# Reading a nanobody interface with a Sphingomonas nucleotide-binding protein

The starting design is a nanobody of 113 residues, modelled against a nucleotide-binding protein from Sphingomonas, or possibly one domain of it.

Target: MPTFVVDANVMVSAMLGRSLPLLLDIALESVLLTPMPMIFEAKHAIAQRRGADAAARVDGLLELIAPVQPFAFVHCEAEARARLEAGGQSDWPVLATALAFDAEIWSRDVDFFGIGVAVWTTRNISRAIPVRTNRNHGATDG

Starting nanobody: EVQLVESGGGVVQPGGSLRLSCVASRIISDRDIMAWYRQTPGNQRDWLATIRKTLPSRYADSVKGRFTVSRDNAKNTVYLQMNSLRPEDTALYYCRDMVLPYWGQGTLVTVSS

Numbering runs sequentially along each chain, without an antibody scheme. Every structure and effect on binding here comes from computation, not experiment.

The binder's CDR2 lies against helical target residues A27, L28, E29, E63 and L64. Its framework residue W47 joins CDR2 around the target's N-terminal M1. Binder I33 in CDR1 and M98 in CDR3 meet V31 on a target strand, while binder L100 and P101, also in CDR3, cover target F71, A72 and F101. Each round is compared with the baseline, the best design so far.

## Round 1: Y102->A

Binder Y102, in CDR3, only grazes target F71. Y102->A is expected to lower affinity for the target.

Alanine makes no lasting contact, and new packing between binder T54 and target E63 does not compensate. The tyrosine may help support CDR3, since its direct contact seems too light to explain the loss.

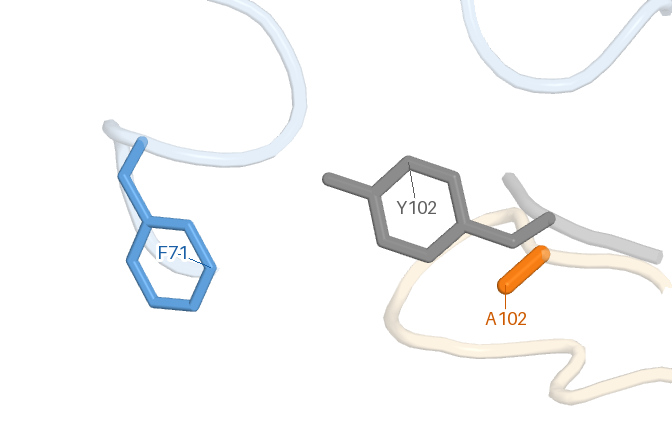
Y102->A beside target F71, with the old side chain gray, the new one orange and target residues blue. Here and below, any dashes link polar atoms that lie close in one sampled model; the description keeps to bonds found in a majority of the models.

## Round 2: P101->Y

Binder P101 rests against target A72 and F101. With P101->Y, the binder is predicted to bind far less readily.

The variant cannot be placed reliably on the target. Aromatic neighbors might seem to invite tyrosine, but this spot probably lacks room for so large a ring.

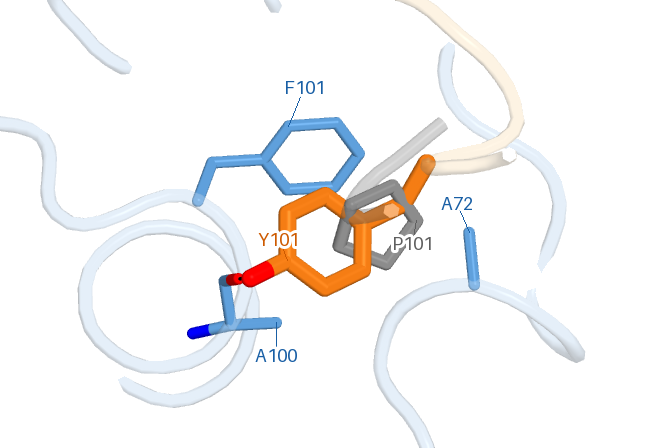
P101->Y with target A72, A100 and F101.

## Round 3: T54->Q/R58->S

In CDR2, binder T54 hydrogen-bonds to the backbone of target E63, while binder R58 lies against target M1 and forms a salt bridge with E29. The T54->Q/R58->S variant is a weaker predicted binder than the baseline.

Glutamine hydrogen-bonds to E63 and packs against it. Serine keeps the M1 contact but cannot pair charges with E29. The lost salt bridge is a plausible cause, though the two replacements cannot be separated.

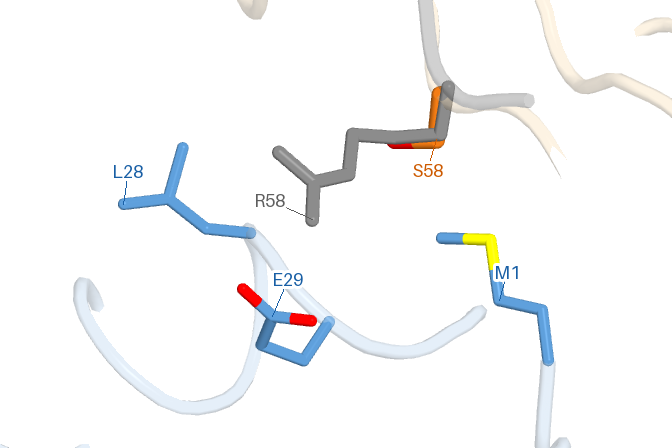
R58->S with target M1, L28 and E29.

## Round 4: R96->L

Binder R96, at the base of CDR3, just brushes target F101. R96->L is expected to lower affinity sharply.

No dependable binding arrangement emerges. The faint original contact does not explain this, though arginine's length and polar tip may help organize the loop.

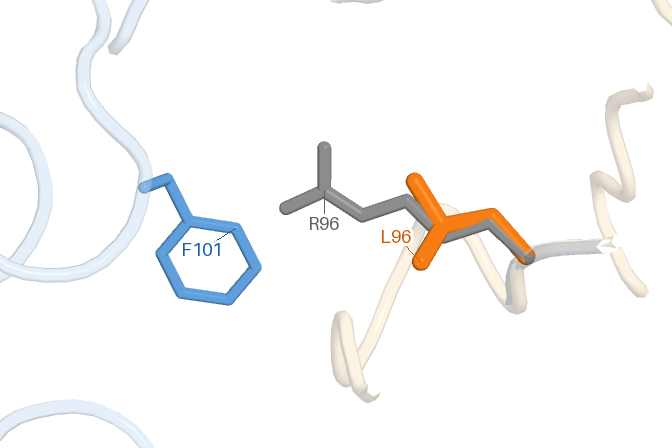
R96->L near target F101, with the variant laid onto the earlier design's pose.

## Round 5: R96->Y/P101->I

Both binder positions face target F101: R96 touches it lightly, and P101 sits against it and A72. Carrying R96->Y/P101->I, the binder is modelled to bind much less readily.

Its placement is again uncertain. Either replacement could be responsible, but together they offer no support for building up hydrophobic surface here.

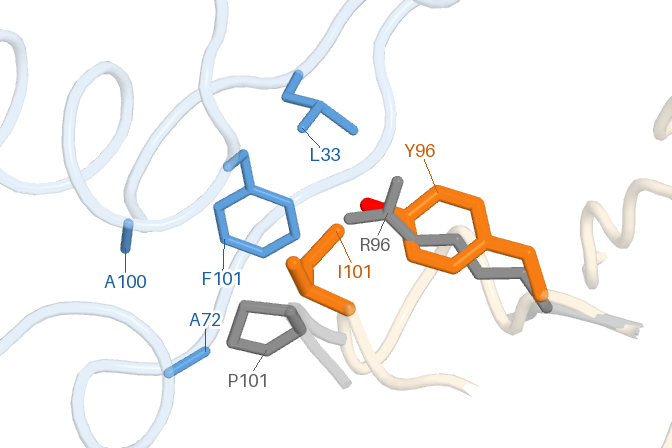
P101->I and R96->Y with target L33, A72, A100 and F101, the variant laid onto the earlier design's pose.

## Round 6: P101->N

Binder P101 contacts target A72 and F101, but proline has no hydrogen-bond donor. The P101->N variant is a stronger predicted binder and becomes the baseline.

Asparagine keeps the F101 packing and hydrogen-bonds to the backbone of target A100. Binder R96 now bonds to the backbone of target F101, and binder P56 settles against target L28. A compact polar residue probably suits this patch because it can satisfy exposed backbone without crowding it.

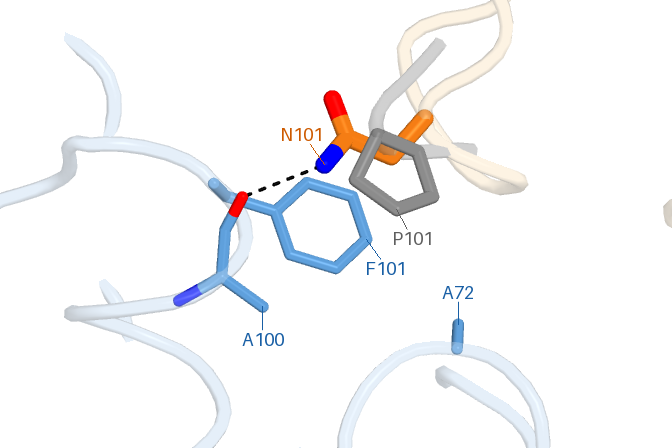
P101->N with target A72, A100 and F101.

## Round 7: R58->W/N101->Y

Binder R58 now lies along target M1 and E29, pairs with E29's charge and hydrogen-bonds to the L28 backbone. Binder N101 engages target A100 and F101. R58->W/N101->Y is expected to reduce affinity greatly.

The model finds no convincing fit. Tyrosine at binder position 101 had a similar effect in round 2, so tryptophan's share is unknown.

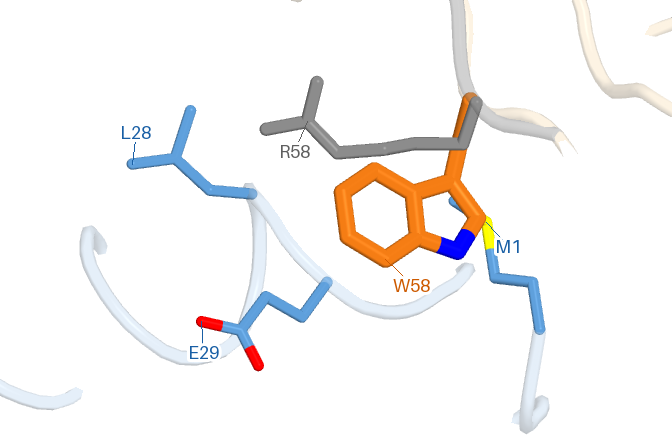
R58->W with target M1, L28 and E29.

## Round 8: R58->Y

Here binder R58, with its contacts to target M1, L28 and E29, changes alone. With R58->Y, the binder is predicted to bind less readily.

Tyrosine still packs against M1 and E29, and hydrogen-bonds to target E29 and R132. The salt bridge and the L28 backbone bond are gone, suggesting that neutral hydrogen bonds are an incomplete substitute for arginine beside this glutamate.

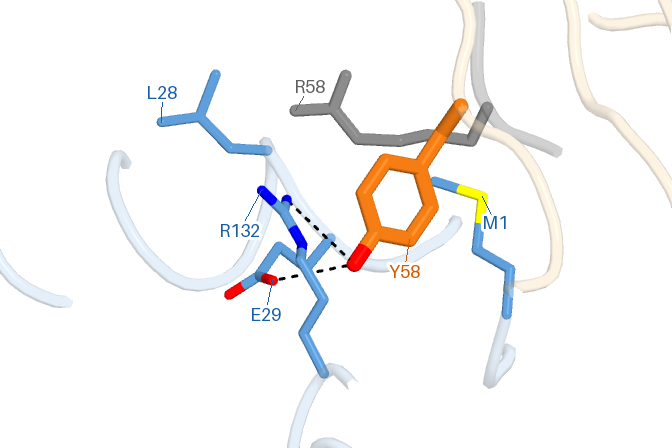
R58->Y with target M1, L28, E29 and R132.

## Round 9: I33->W

Binder I33 sits against target V31. The I33->W variant is a much weaker predicted binder than the baseline.

Tryptophan reaches target L64 and A66 as well as V31, but binder P56 loses target L28. The ring may wedge the surfaces apart, so touching more residues need not mean fitting better.

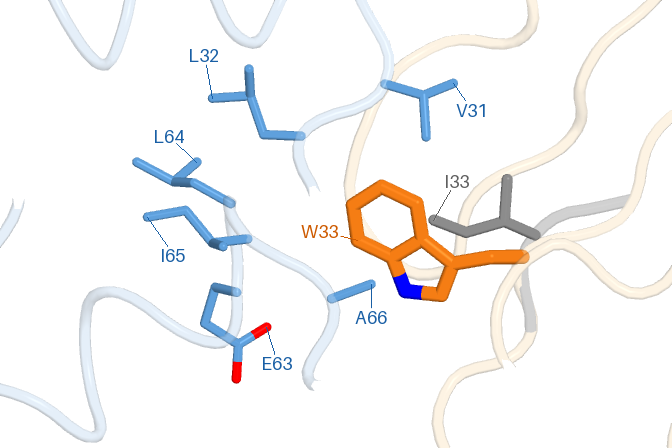
I33->W with target V31, L64, A66 and their neighbors.

## Round 10: R31->M/R52->F

Binder R31, in CDR1, forms a salt bridge with target E63 and hydrogen-bonds to the L62 backbone. Binder R52, in CDR2, bonds to the backbone of target A27, L28 and S30. R31->M/R52->F is expected to lower affinity substantially.

Methionine holds no stable contact, and phenylalanine lies against target M1 and V31. Arginine can donate hydrogen bonds to carbonyls at a helix end, as R52 appears to do, whereas phenylalanine cannot. That is a likely cost, although neither replacement is isolated.

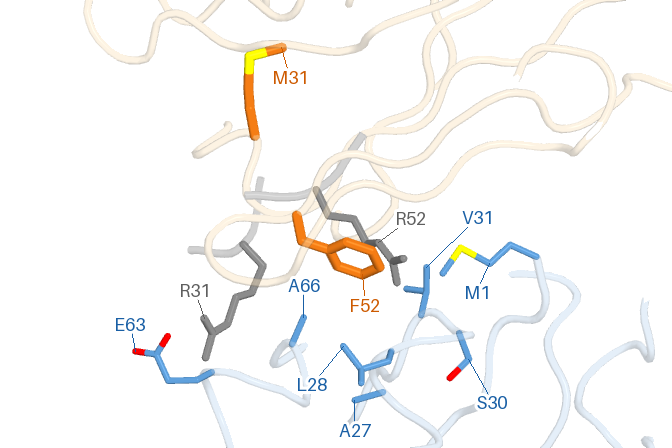
R52->F and R31->M with target M1, A27, L28, S30, V31, E63 and A66.

## Round 11: R31->V

This round changes only binder R31, the partner of target L62 and E63. With R31->V, the binder is predicted to bind about as before, and the baseline stays.

Valine has no persistent contact, so the salt bridge appears dispensable, perhaps because water competes for it. This points toward R52->F as the main problem in round 10.

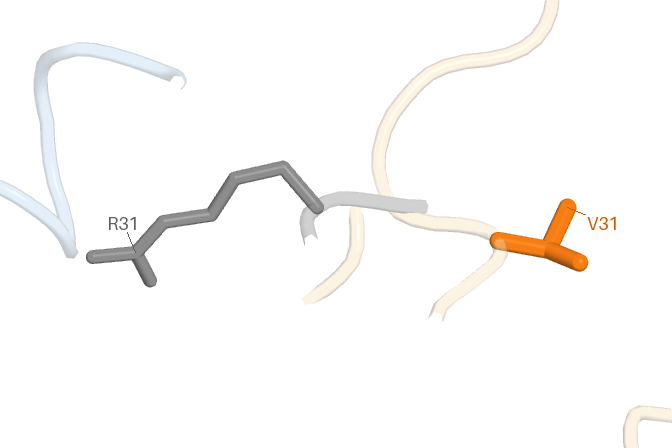
R31->V, with the old binder laid onto the new pose and no target residue close enough to draw.

## Round 12: R31->K/R96->Y

Binder R31 contacts target L62 and E63, and binder R96 hydrogen-bonds to the backbone of target F101. The R31->K/R96->Y variant is a far weaker predicted binder than the baseline.

No trustworthy pose results. Since position 31 tolerates valine, suspicion falls on R96->Y, but lysine or the combination may also matter.

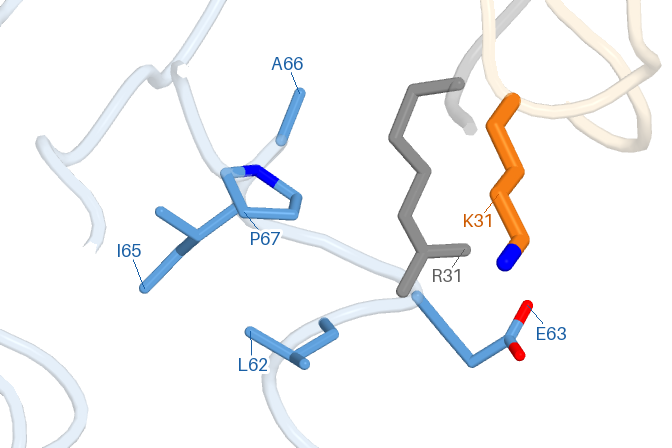
R31->K with target L62, E63, I65, A66 and P67, the variant laid onto the earlier design's pose.

## Round 13: I33->V

Valine is one carbon smaller than binder I33, which contacts target V31. I33->V is expected to lower affinity.

The V31 contact survives, so the partners alone do not explain the loss. The shorter side chain may fill the space less snugly.

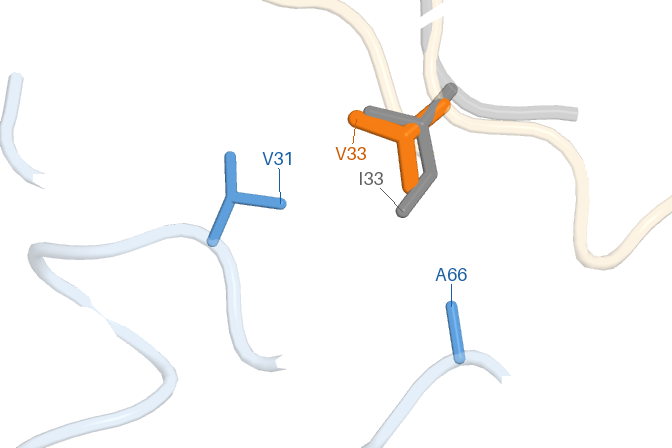
I33->V with target V31 and A66.

## Round 14: I33->Y

Tyrosine puts a ring and a hydroxyl where binder I33 meets target V31. With I33->Y, the binder is modelled to bind far less readily.

Tyrosine touches target V31 and A66, but the binder shifts and its R52 loses the backbone bonds to target A27, L28 and S30. As with tryptophan, extra bulk seems to disrupt CDR2's fit.

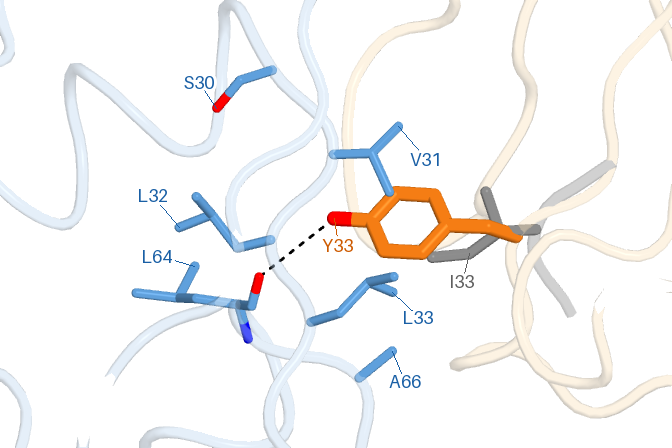
I33->Y with target S30, V31, A66 and their neighbors.

## Round 15: R31->M/D32->N

Binder R31 engages target L62 and E63, while binder D32 has no regular partner on the target. The R31->M/D32->N variant is a stronger predicted binder and becomes the baseline.

Methionine makes no lasting contact, and asparagine only skims target A66, so contacts do not explain the gain. Removing neighboring charges might ease the burial of CDR1, but neither replacement can be credited alone.

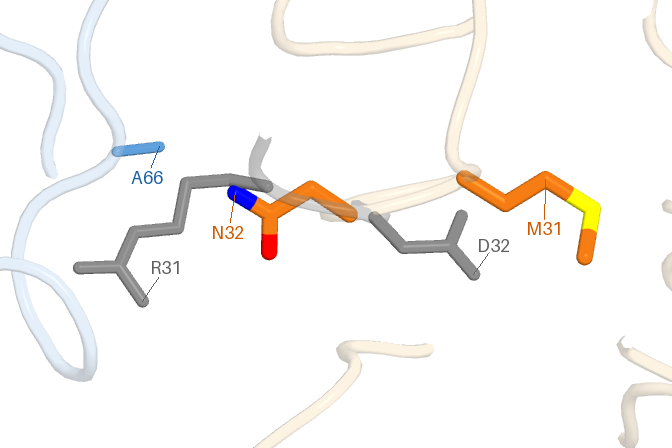
R31->M and D32->N near target A66, with the old binder laid onto the new pose.

## Round 16: L100->K/N101->P

Binder L100 rests on target F71, and binder N101 bonds to the target's A100 backbone and contacts F101. L100->K/N101->P is expected to lower affinity.

Both new residues lie against F71. The A100 bond disappears, as do binder R96's bond to target F101 and binder M98's contact with target V31. Restoring proline plausibly undoes round 6's gain, leaving lysine's effect unclear.

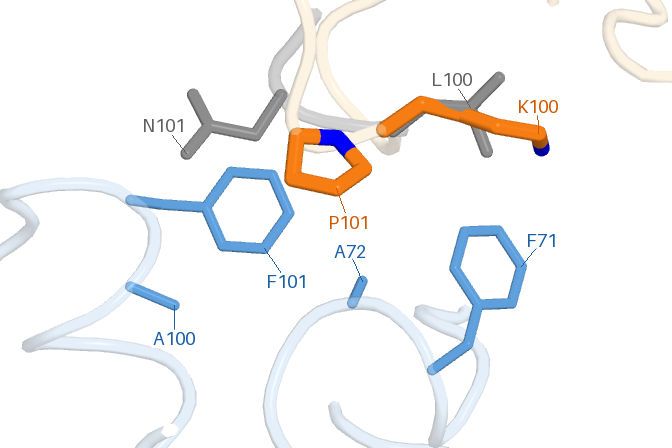
N101->P and L100->K with target F71, A72, A100 and F101.

## Round 17: R96->Y

Binder R96, bonded to the backbone of target F101, now changes alone. With R96->Y, the binder is predicted to bind less readily.

Tyrosine merely brushes F101, and new packing of binder I33 against target A66 does not offset the change. The lost hydrogen bond probably contributes, though round 4 suggests that arginine matters even without it.

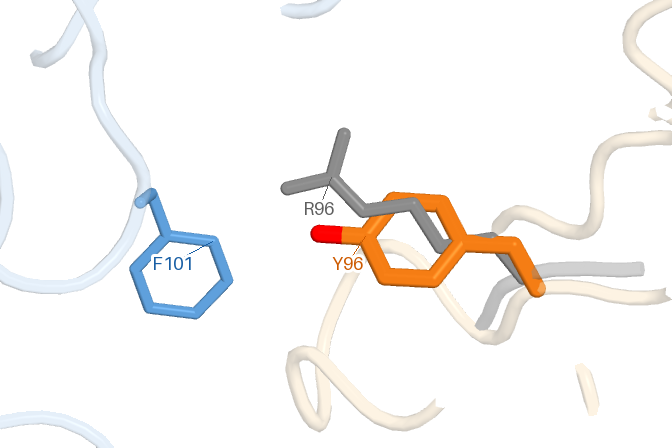
R96->Y with target F101.

## Round 18: I28->W

Binder I28, in CDR1, has no consistent target contact. The I28->W variant is about equal to the baseline in predicted binding and is not kept.

Tryptophan finds no stable partner either, so its bulk probably stays outside the interface.

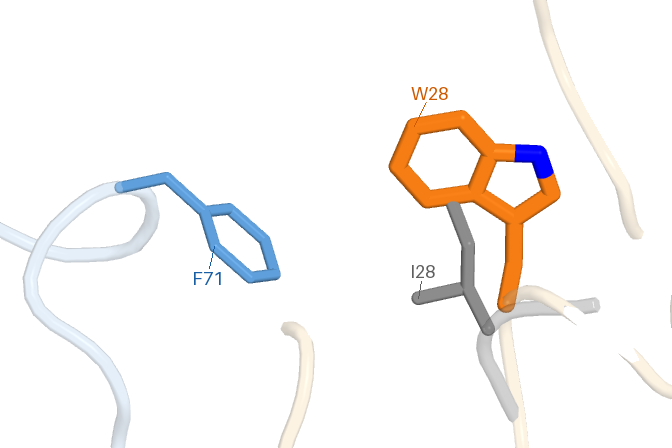
I28->W with target F71.

## The resulting design

The best design comes from round 15 and carries R31->M/D32->N/P101->N. Its interface is modelled with confidence, and its predicted binding is far better than the starting design's.

Final nanobody: EVQLVESGGGVVQPGGSLRLSCVASRIISDMNIMAWYRQTPGNQRDWLATIRKTLPSRYADSVKGRFTVSRDNAKNTVYLQMNSLRPEDTALYYCRDMVLNYWGQGTLVTVSS

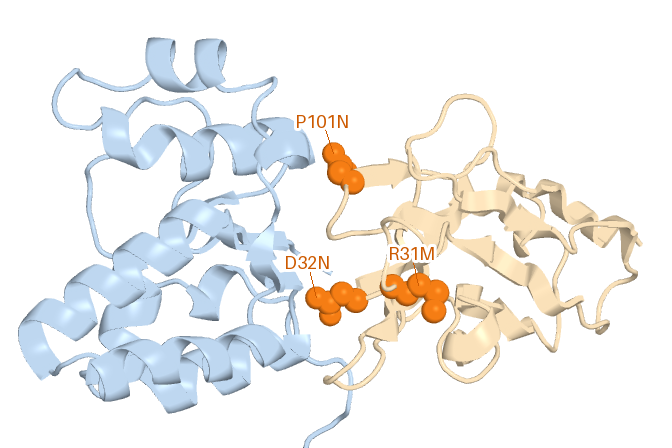
The final complex, with the target pale blue, the binder pale orange and side chains that differ from the start as orange spheres.

## What this target wants

The predictions favor well-placed hydrogen-bond donors around closely fitted hydrophobic contacts. In CDR2, they favor arginine at binder position 52 for the target's A27, L28 and S30 backbone, and at 58 for target E29. In CDR3, they favor arginine at 96 and compact, polar asparagine at 101, facing the backbone of target F101 and A100.

Against target V31, isoleucine at binder position 33 fares better than smaller or larger alternatives. Binder W47, T50, L55, P56, M98 and L100 supply further packing and T54 a backbone bond, though none is tested alone. Tyrosine is preferred to alanine at binder position 102, and the neutral M31 and N32 are favored as a pair.

The predictions argue against aromatic rings at binder positions 33 and 101, and against trading the arginines at 52, 58 and 96 for uncharged side chains.